Designing a minibinder against Mb0899c

The target is the uncharacterized protein Mb0899c from Mycobacterium bovis.

Target sequence: WLLVRGHGPQQPEISAYSHGHLTRVGPYLYCNVVDLDDCQTPQAQGELPVSERYPVQLSVPEVISRAPWRLLQVYQDPANTTSTLFRPDTRLAVTIPTVDPQRGRLTGIVVQLLTLVVDHSGELRDVPHAEWSVRLIF

Starting binder: DNFVMNAIIYDGNRVLTATIFVDAYIEDGEEKIAIIMIFYDENGNVLGVMSRKEGEDIIARGFESERDRRVLENVFRMVFDEIRDQLRNAPQ

Backbone model:
């Protein structure tokens, strides 16, 4: 009797942990890598209870880390958002403090995968085709 | 290191796409990259392929339109430079 293996890509999840609380979230935005009008919003923003005393431990799966990926750290004032681009295969886990002396409380974490776009003016831009988002609850 | 990225290219009324294969390697103590880009028309048919190893010339194959080859060579150069710069500026 032959078993037919089910084969379909599952949407990857990220994990965020802080002081006994763990959340795993699927993508908030998930588009065709070459058609940014063909998108799904499969999951709501994740939520993670946090405190000022303990950082967030963020983990990403290999399907995310095998390409360049971007981390946004969103603070109380969104104008203070920071962006870090990680090289492939350099980081699977990141420790993120929940308070920054200059920027205040961290209120959100966003992970992005990127498509390169040459726009109508001939300029090259990085545009996210997939996003994962976690809201931090103090 | 090797990885894949994707591109969308707006060229007049056409929306072209590309698959980007990147190899980052060490040569003589210096990090360099090599890139292969496969360019597709709006129907997913291959328009042509370009490749380049850092320090060498671009090799282009399969283009039937000289206009397409020239336009997409400019795209290839922008993508090559951007990826090289991003890798050099990324945290280790």
């Amino acid at each position: 009797w032959l078993l037919v293996r089910g084969h379909g890509p599952q949407q990857p999840e990220i994990s965020a942990y802080s002081h006994g609380h763990l959340t795993r979230v699927g993508p908030y935005l998930y588009c065709n890598v070459v058609d940014l009008d063909d998108c799904q919003t499969p999951q709501a923003q994740g939520e993670l209870p946090v405190s000022e005393r303990y950082p967030v431990q963020l983990s990403v799966p290999e399907v995310i880390s095998r390409a360049p990926w971007r981390l946004l750290q969103v603070y109380q004032d969104p104008a203070n958002t920071t962006s870090t681009l990680f090289r492939p295969d350099t980081r699977l886990a990141v420790t993120i403090p929940t308070v920054d002396p200059q920027r205040g409380r961290l209120t959100g974490i966003v992970v992005q995968l990127l498509t390169l776009v040459v726009d109508h003016s001939g300029e090259l831009r990085d545009v996210p085709h997939a996003e994962w988002s976690v809201r931090l609850i103090f | 290191d090797n990885f894949v990225m994707n591109a969308i290219i707006y060229d007049g009324n056409r929306v072209l796409t590309a698959t980007i294969f990147v190899d980052a390697y060490i040569e003589d103590g210096e990090e360099k990259i090599a890139i292969i880009m496969i360019f597709y028309d709006e129907n997913g048919n291959v328009l042509g392929v370009m490749s380049r190893k850092e320090g060498e010339d671009i090799i282009a194959r399969g283009f039937e339109s000289e206009r397409d080859r020239r336009v997409l060579e400019n795209v290839f150069r922008m993508v090559f430079d951007e990826i090289r710069d991003q890798l050099r500026n990324a945290p280790q």

All structures and binding effects described here are computed predictions, and none has been measured.

Design 1 edits the binder with N6->P, S51->Y and E82->R, and predicted affinity increases slightly. On the binder's helix, E82 sits near the like-charged target D126. Arginine turns that into a salt bridge and adds a hydrogen bond to the backbone of target L124. In the first strand, P6 keeps the backbone bond to target L116 while trading target V34 for T115, and Y51 has no lasting target contact. The charge reversal is a plausible cause, though it isn't tested alone. This design becomes the template, the base for further edits.

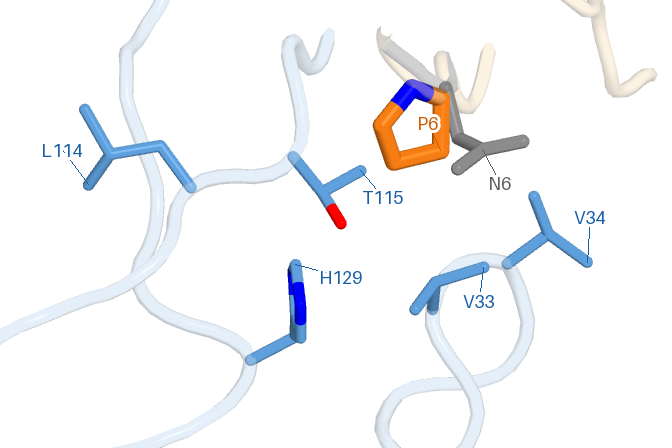
Binder N6->P near target V33, V34 and T115, with the old side chain gray, the new one orange and target residues blue. In every panel, a dashed line is a polar contact in that particular model; a bond that most other predictions lack is treated as absent in the text.

Design 2 tries E31->Y and Q92->N, which are predicted to be tolerated, without a gain. In the third strand, Y31 replaces a salt bridge to target R87 with a hydrogen bond and packing, and binder D1 loses its bridge to that arginine too. The binder's tail gains backbone hydrogen bonds, including one from N92 to target R91. These changes may offset each other, and the template stays.

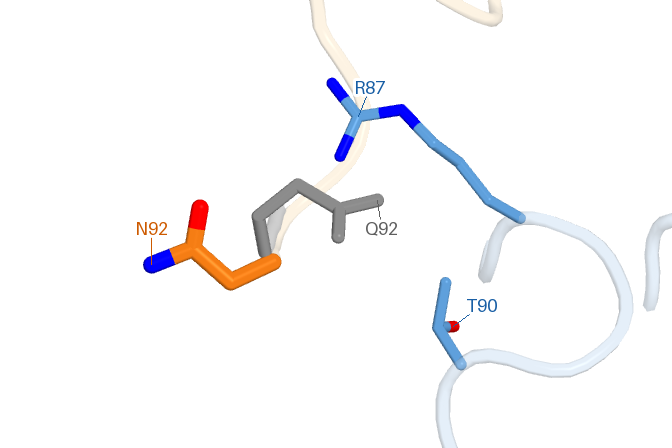
Binder Q92->N with target R87 and T90.

With P6->Y and L87->Y, design 3 leaves predicted affinity about where it was. Y6 reaches target W1, V4 and V34 and hydrogen-bonds to the W1 backbone, while Y87, at the end of the helix, meets target R87 much as leucine does. Binder D1, A90 and P91 lose contacts elsewhere, so the wider reach comes with trade-offs. Neither edit is kept.

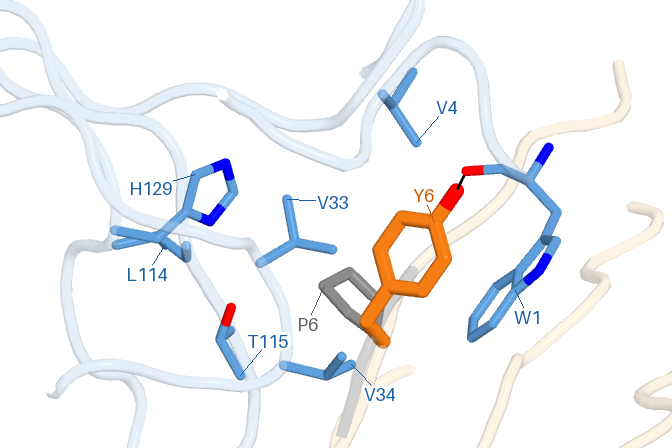
Binder P6->Y among target W1, V4, V33 and V34.

Design 4 combines D1->I, I9->Y and Q86->L and is a poorer predicted binder. I9 rests against target V118, but tyrosine hardly engages it, and neighboring binder Y10 loses its backbone bond to that valine. I1 gives up the salt bridge to target R87, and L86 on the helix gives up the hydrogen bond to target D126, each gaining nonpolar contact instead. Weakened strand pairing or the lost polar contacts could be responsible, and the edits are dropped.

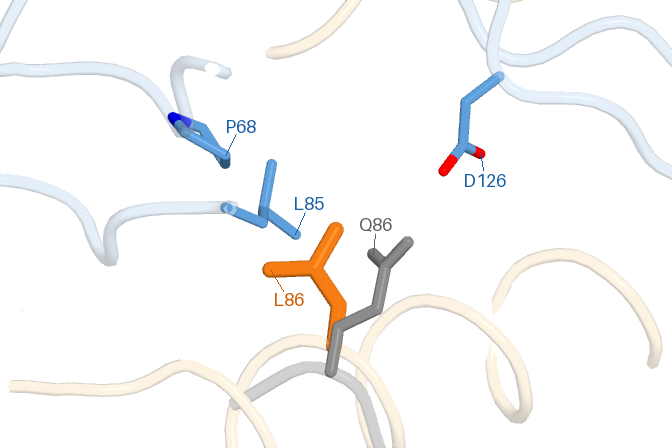
Binder Q86->L beside target P68, L85 and D126.

In design 5 the edits are A7->W and Y10->H, and predicted affinity decreases sharply. In the template, A7 lies against target L116 and Y10 against target V117, D119 and H120. The edited binder cannot be placed reliably on the target, so there are no new contacts to read. Tryptophan may be too bulky for the middle of the paired strand, but the histidine could also contribute. Both are discarded.

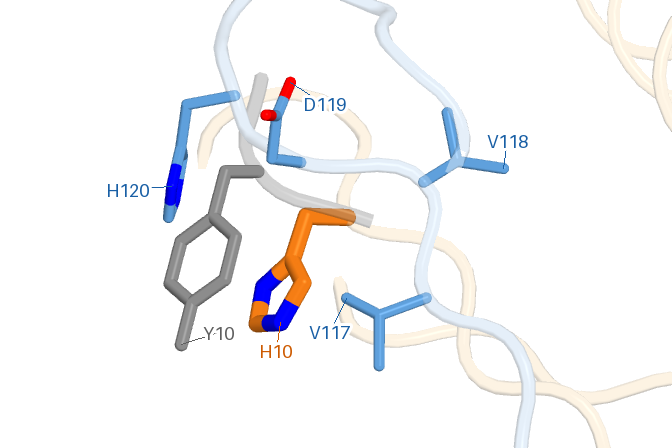
Binder Y10->H with target V117, V118, D119 and H120.

Design 6 pairs Y10->I with A90->W, a combination expected to hurt. I10 keeps the backbone bond to target V118 but no longer touches V117. In the tail, W90 spreads over target P68 and L85 through P88, while binder I83 loses target L116 and binder D1 and L87 lose their polar links to target R87. The large ring may displace the helix end, or the shorter residue at 10 may be the cost. The template is unchanged.

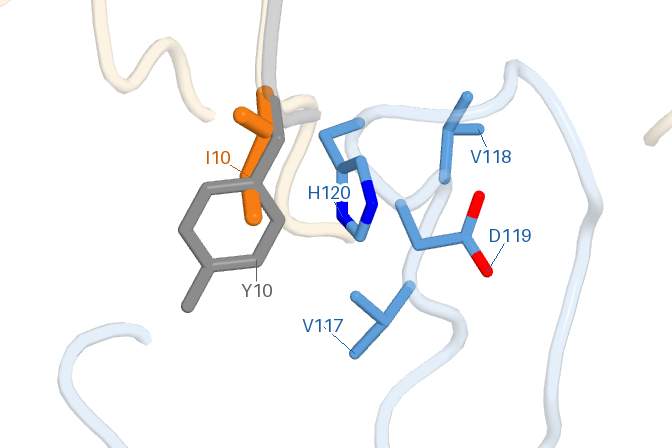
Binder Y10->I alongside target V117 through H120.

A90->I and Q92->H make up design 7, and predicted binding is essentially level. I90 adds contact with target L85, and H92 hydrogen-bonds to target R87, which glutamine only grazes. Between them, binder P91 loses target T84 and F86. The tail seems to swap one set of contacts for another, and the edits are not carried forward.

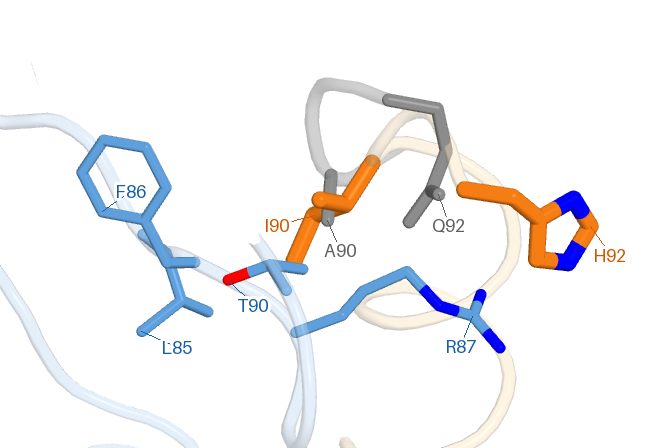
Binder A90->I and Q92->H near target L85, F86, R87 and T90.

Design 8 introduces G12->S and R82->I, which together are predicted to be damaging. I82 still lies against target L124, but a hydrocarbon side chain can neither hydrogen-bond to its backbone nor pair with target D126. Loop residue 12 has little target contact either way. Lost polar bonding at 82 is the likelier cause, although serine could strain the loop, and binder M5 and I8 also shed some packing. The template stands.

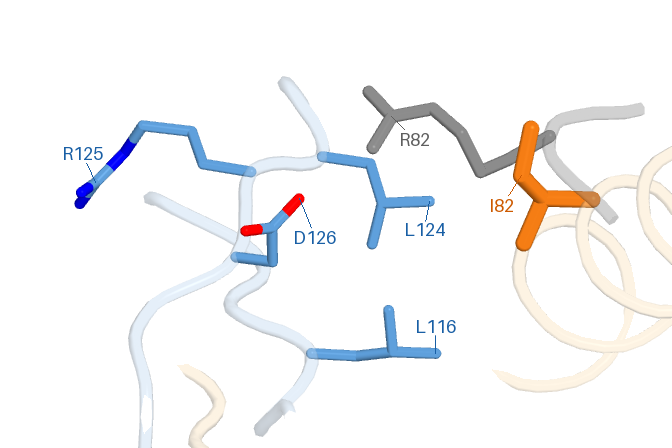
Binder R82->I with target L116, L124 and D126.

For design 9, P6->W, G12->S and L87->W give no appreciable change in predicted affinity. W6 touches target V33, V34 and H129 with the backbone bond intact, and W87 repeats leucine's contacts with target R87. None of these edits is kept. Still, S12 appears here without a net penalty, which supports suspecting I82 in design 8.

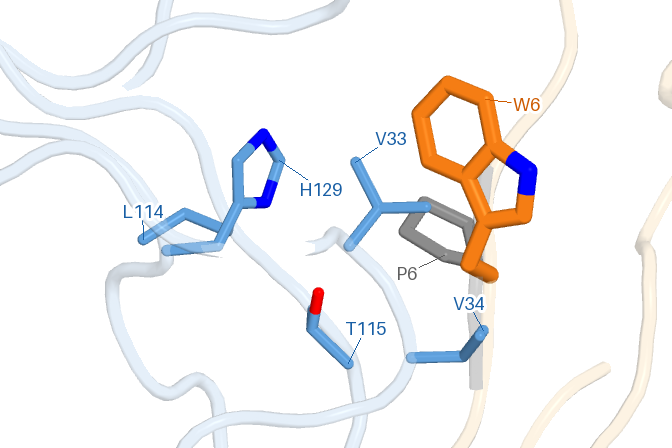
Binder P6->W near target V33, V34 and H129.

Design 10, with Q86->Y and L87->Y, is about as good a predicted binder as the template, which is retained. Y86 adds target P68, as leucine does in design 4, but preserves the hydrogen bond to target D126. Y87 adds target P88, while binder V79 loses target L124 and binder D1 its salt bridge. The helix end apparently has room for aromatic rings without benefiting from them.

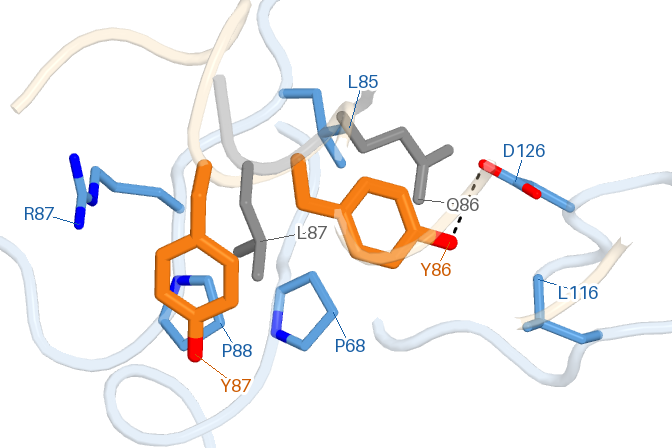
Binder Q86->Y and L87->Y beside target P68, L85, R87, P88 and D126.

Design 11 brings in F3->W, L87->Q and A90->E, and predicted affinity decreases. W3 covers the same target prolines as phenylalanine, P68 and P88. E90 gains a salt bridge to target R87, but binder D1 loses its own, and Q87 stops packing there. Binder V79 and I83 also lose target L124 and L116, respectively, so looser helix packing may outweigh the new charge pair. These edits are set aside.

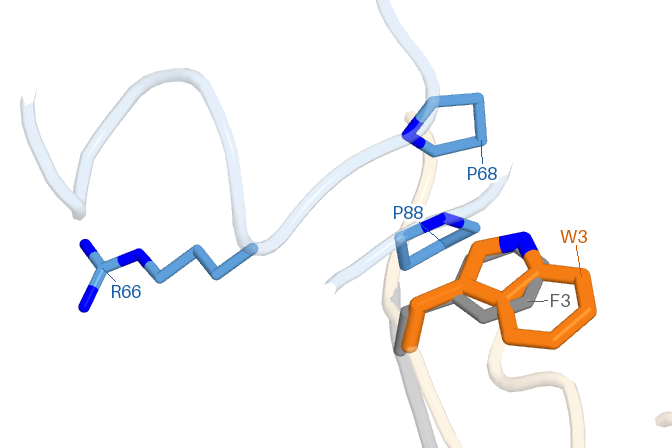
Binder F3->W with target R66, P68 and P88.

Design 12 makes P6->H and R82->H, which are expected to help slightly. H6 recovers target V34 in place of T115 and keeps the backbone bond. H82 gives up the salt bridge and the bond to the target L124 backbone, but it hydrogen-bonds to target D126 and lies against both L116 and L124. A polar ring may suit this border between leucines and an acid, though the two histidines cannot be judged separately. This is the new template.

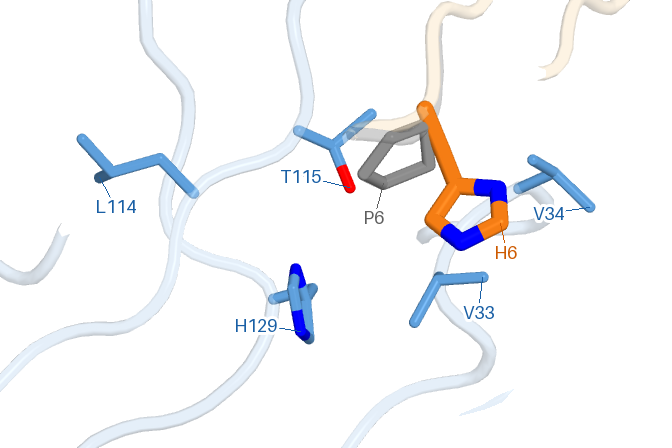
Binder P6->H near target V33, V34 and T115.

In design 13, N43->D and M78->R are predicted to be tolerated, with no real change. Loop residue 43 makes no sustained target contact before or after. On the helix, R78 exchanges methionine's packing against target V118 for a hydrogen bond to the backbone of target G122, and binder V79 loses target L116. It looks like an even trade, and the template remains design 12.

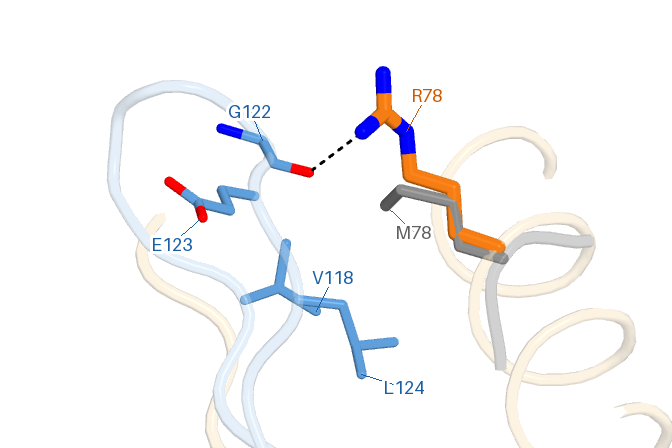
Binder M78->R with target V118, G122, E123 and L124.

Design 14 carries D1->G, A24->I and M78->R and is a better predicted binder. R78 again bonds to the target G122 backbone and now packs there too, while binder G12 gains a backbone hydrogen bond to target H120. G1 loses the salt bridge to target R87 but also removes a negative charge near target D89. In the second strand, I24 only brushes target R87, as alanine does. Since R78 brings no net gain in design 13, the other edits or the combination probably matter. All three enter the template.

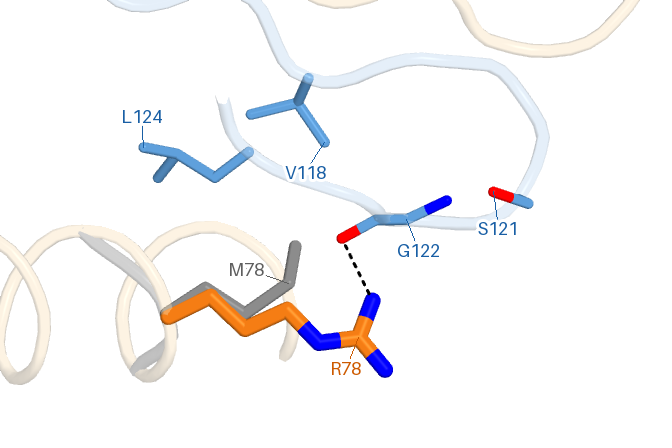
Binder M78->R beside target V118, S121, G122 and L124.

Design 15 adds F21->D and R52->M, a pair predicted to be slightly advantageous. These positions, in the second and fourth strands, have no persistent contact with the target in either form, so the contacts don't explain the gain. Both edits are kept.

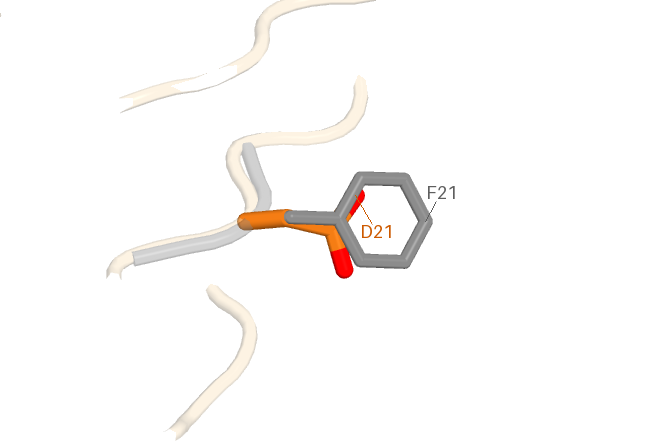
Binder F21->D, with no target residue close enough to draw.

Design 15 is the best overall, a far better predicted binder than the start, with a confidently modelled interface. It carries D1->G, N6->H, F21->D, A24->I, S51->Y, R52->M, M78->R and E82->H.

Final binder: GNFVMHAIIYDGNRVLTATIDVDIYIEDGEEKIAIIMIFYDENGNVLGVMYMKEGEDIIARGFESERDRRVLENVFRRVFDHIRDQLRNAPQ

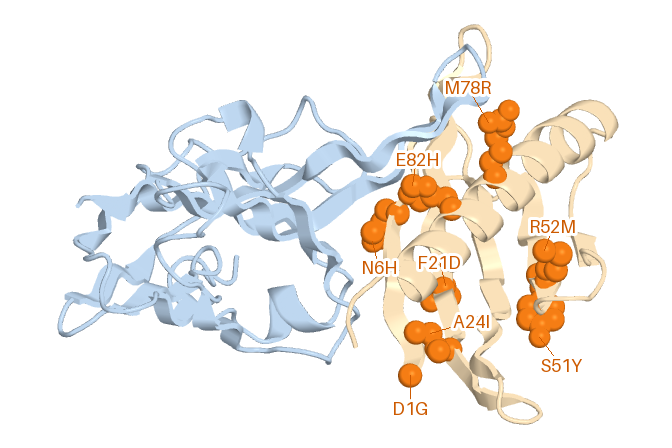
The final complex, with the target pale blue, the binder pale orange and side chains that differ from the start as orange spheres.

The predictions favor a binder whose first strand pairs with the target backbone at L116 and V118, through binder positions 6, 8 and 10. Along that strand they favor keeping nonpolar F3 and M5 against target P68, small A7 against target L116, aliphatic I8 and I9, and tyrosine at 10. Every design that enlarges 7 or 9 or replaces Y10 loses predicted affinity, although none of those edits is tested alone. Position 6 is permissive, with histidine in the best design.

On the helix, the favored pattern is nonpolar V75, V79 and I83 over target V118, L124 and L116, with hydrogen-bond donors at 82 and 86 facing target D126. Histidine or arginine suits 82, glutamine or tyrosine suits 86, and arginine at 78 can reach the target G122 backbone. The predictions argue against an acidic or purely nonpolar residue at 82 and show no need for an acid at position 1. Extra bulk or charge pairing at the helix end and tail, around target R87, brings no predicted gain in these designs, so avoid adding it at the expense of strand pairing or helix packing.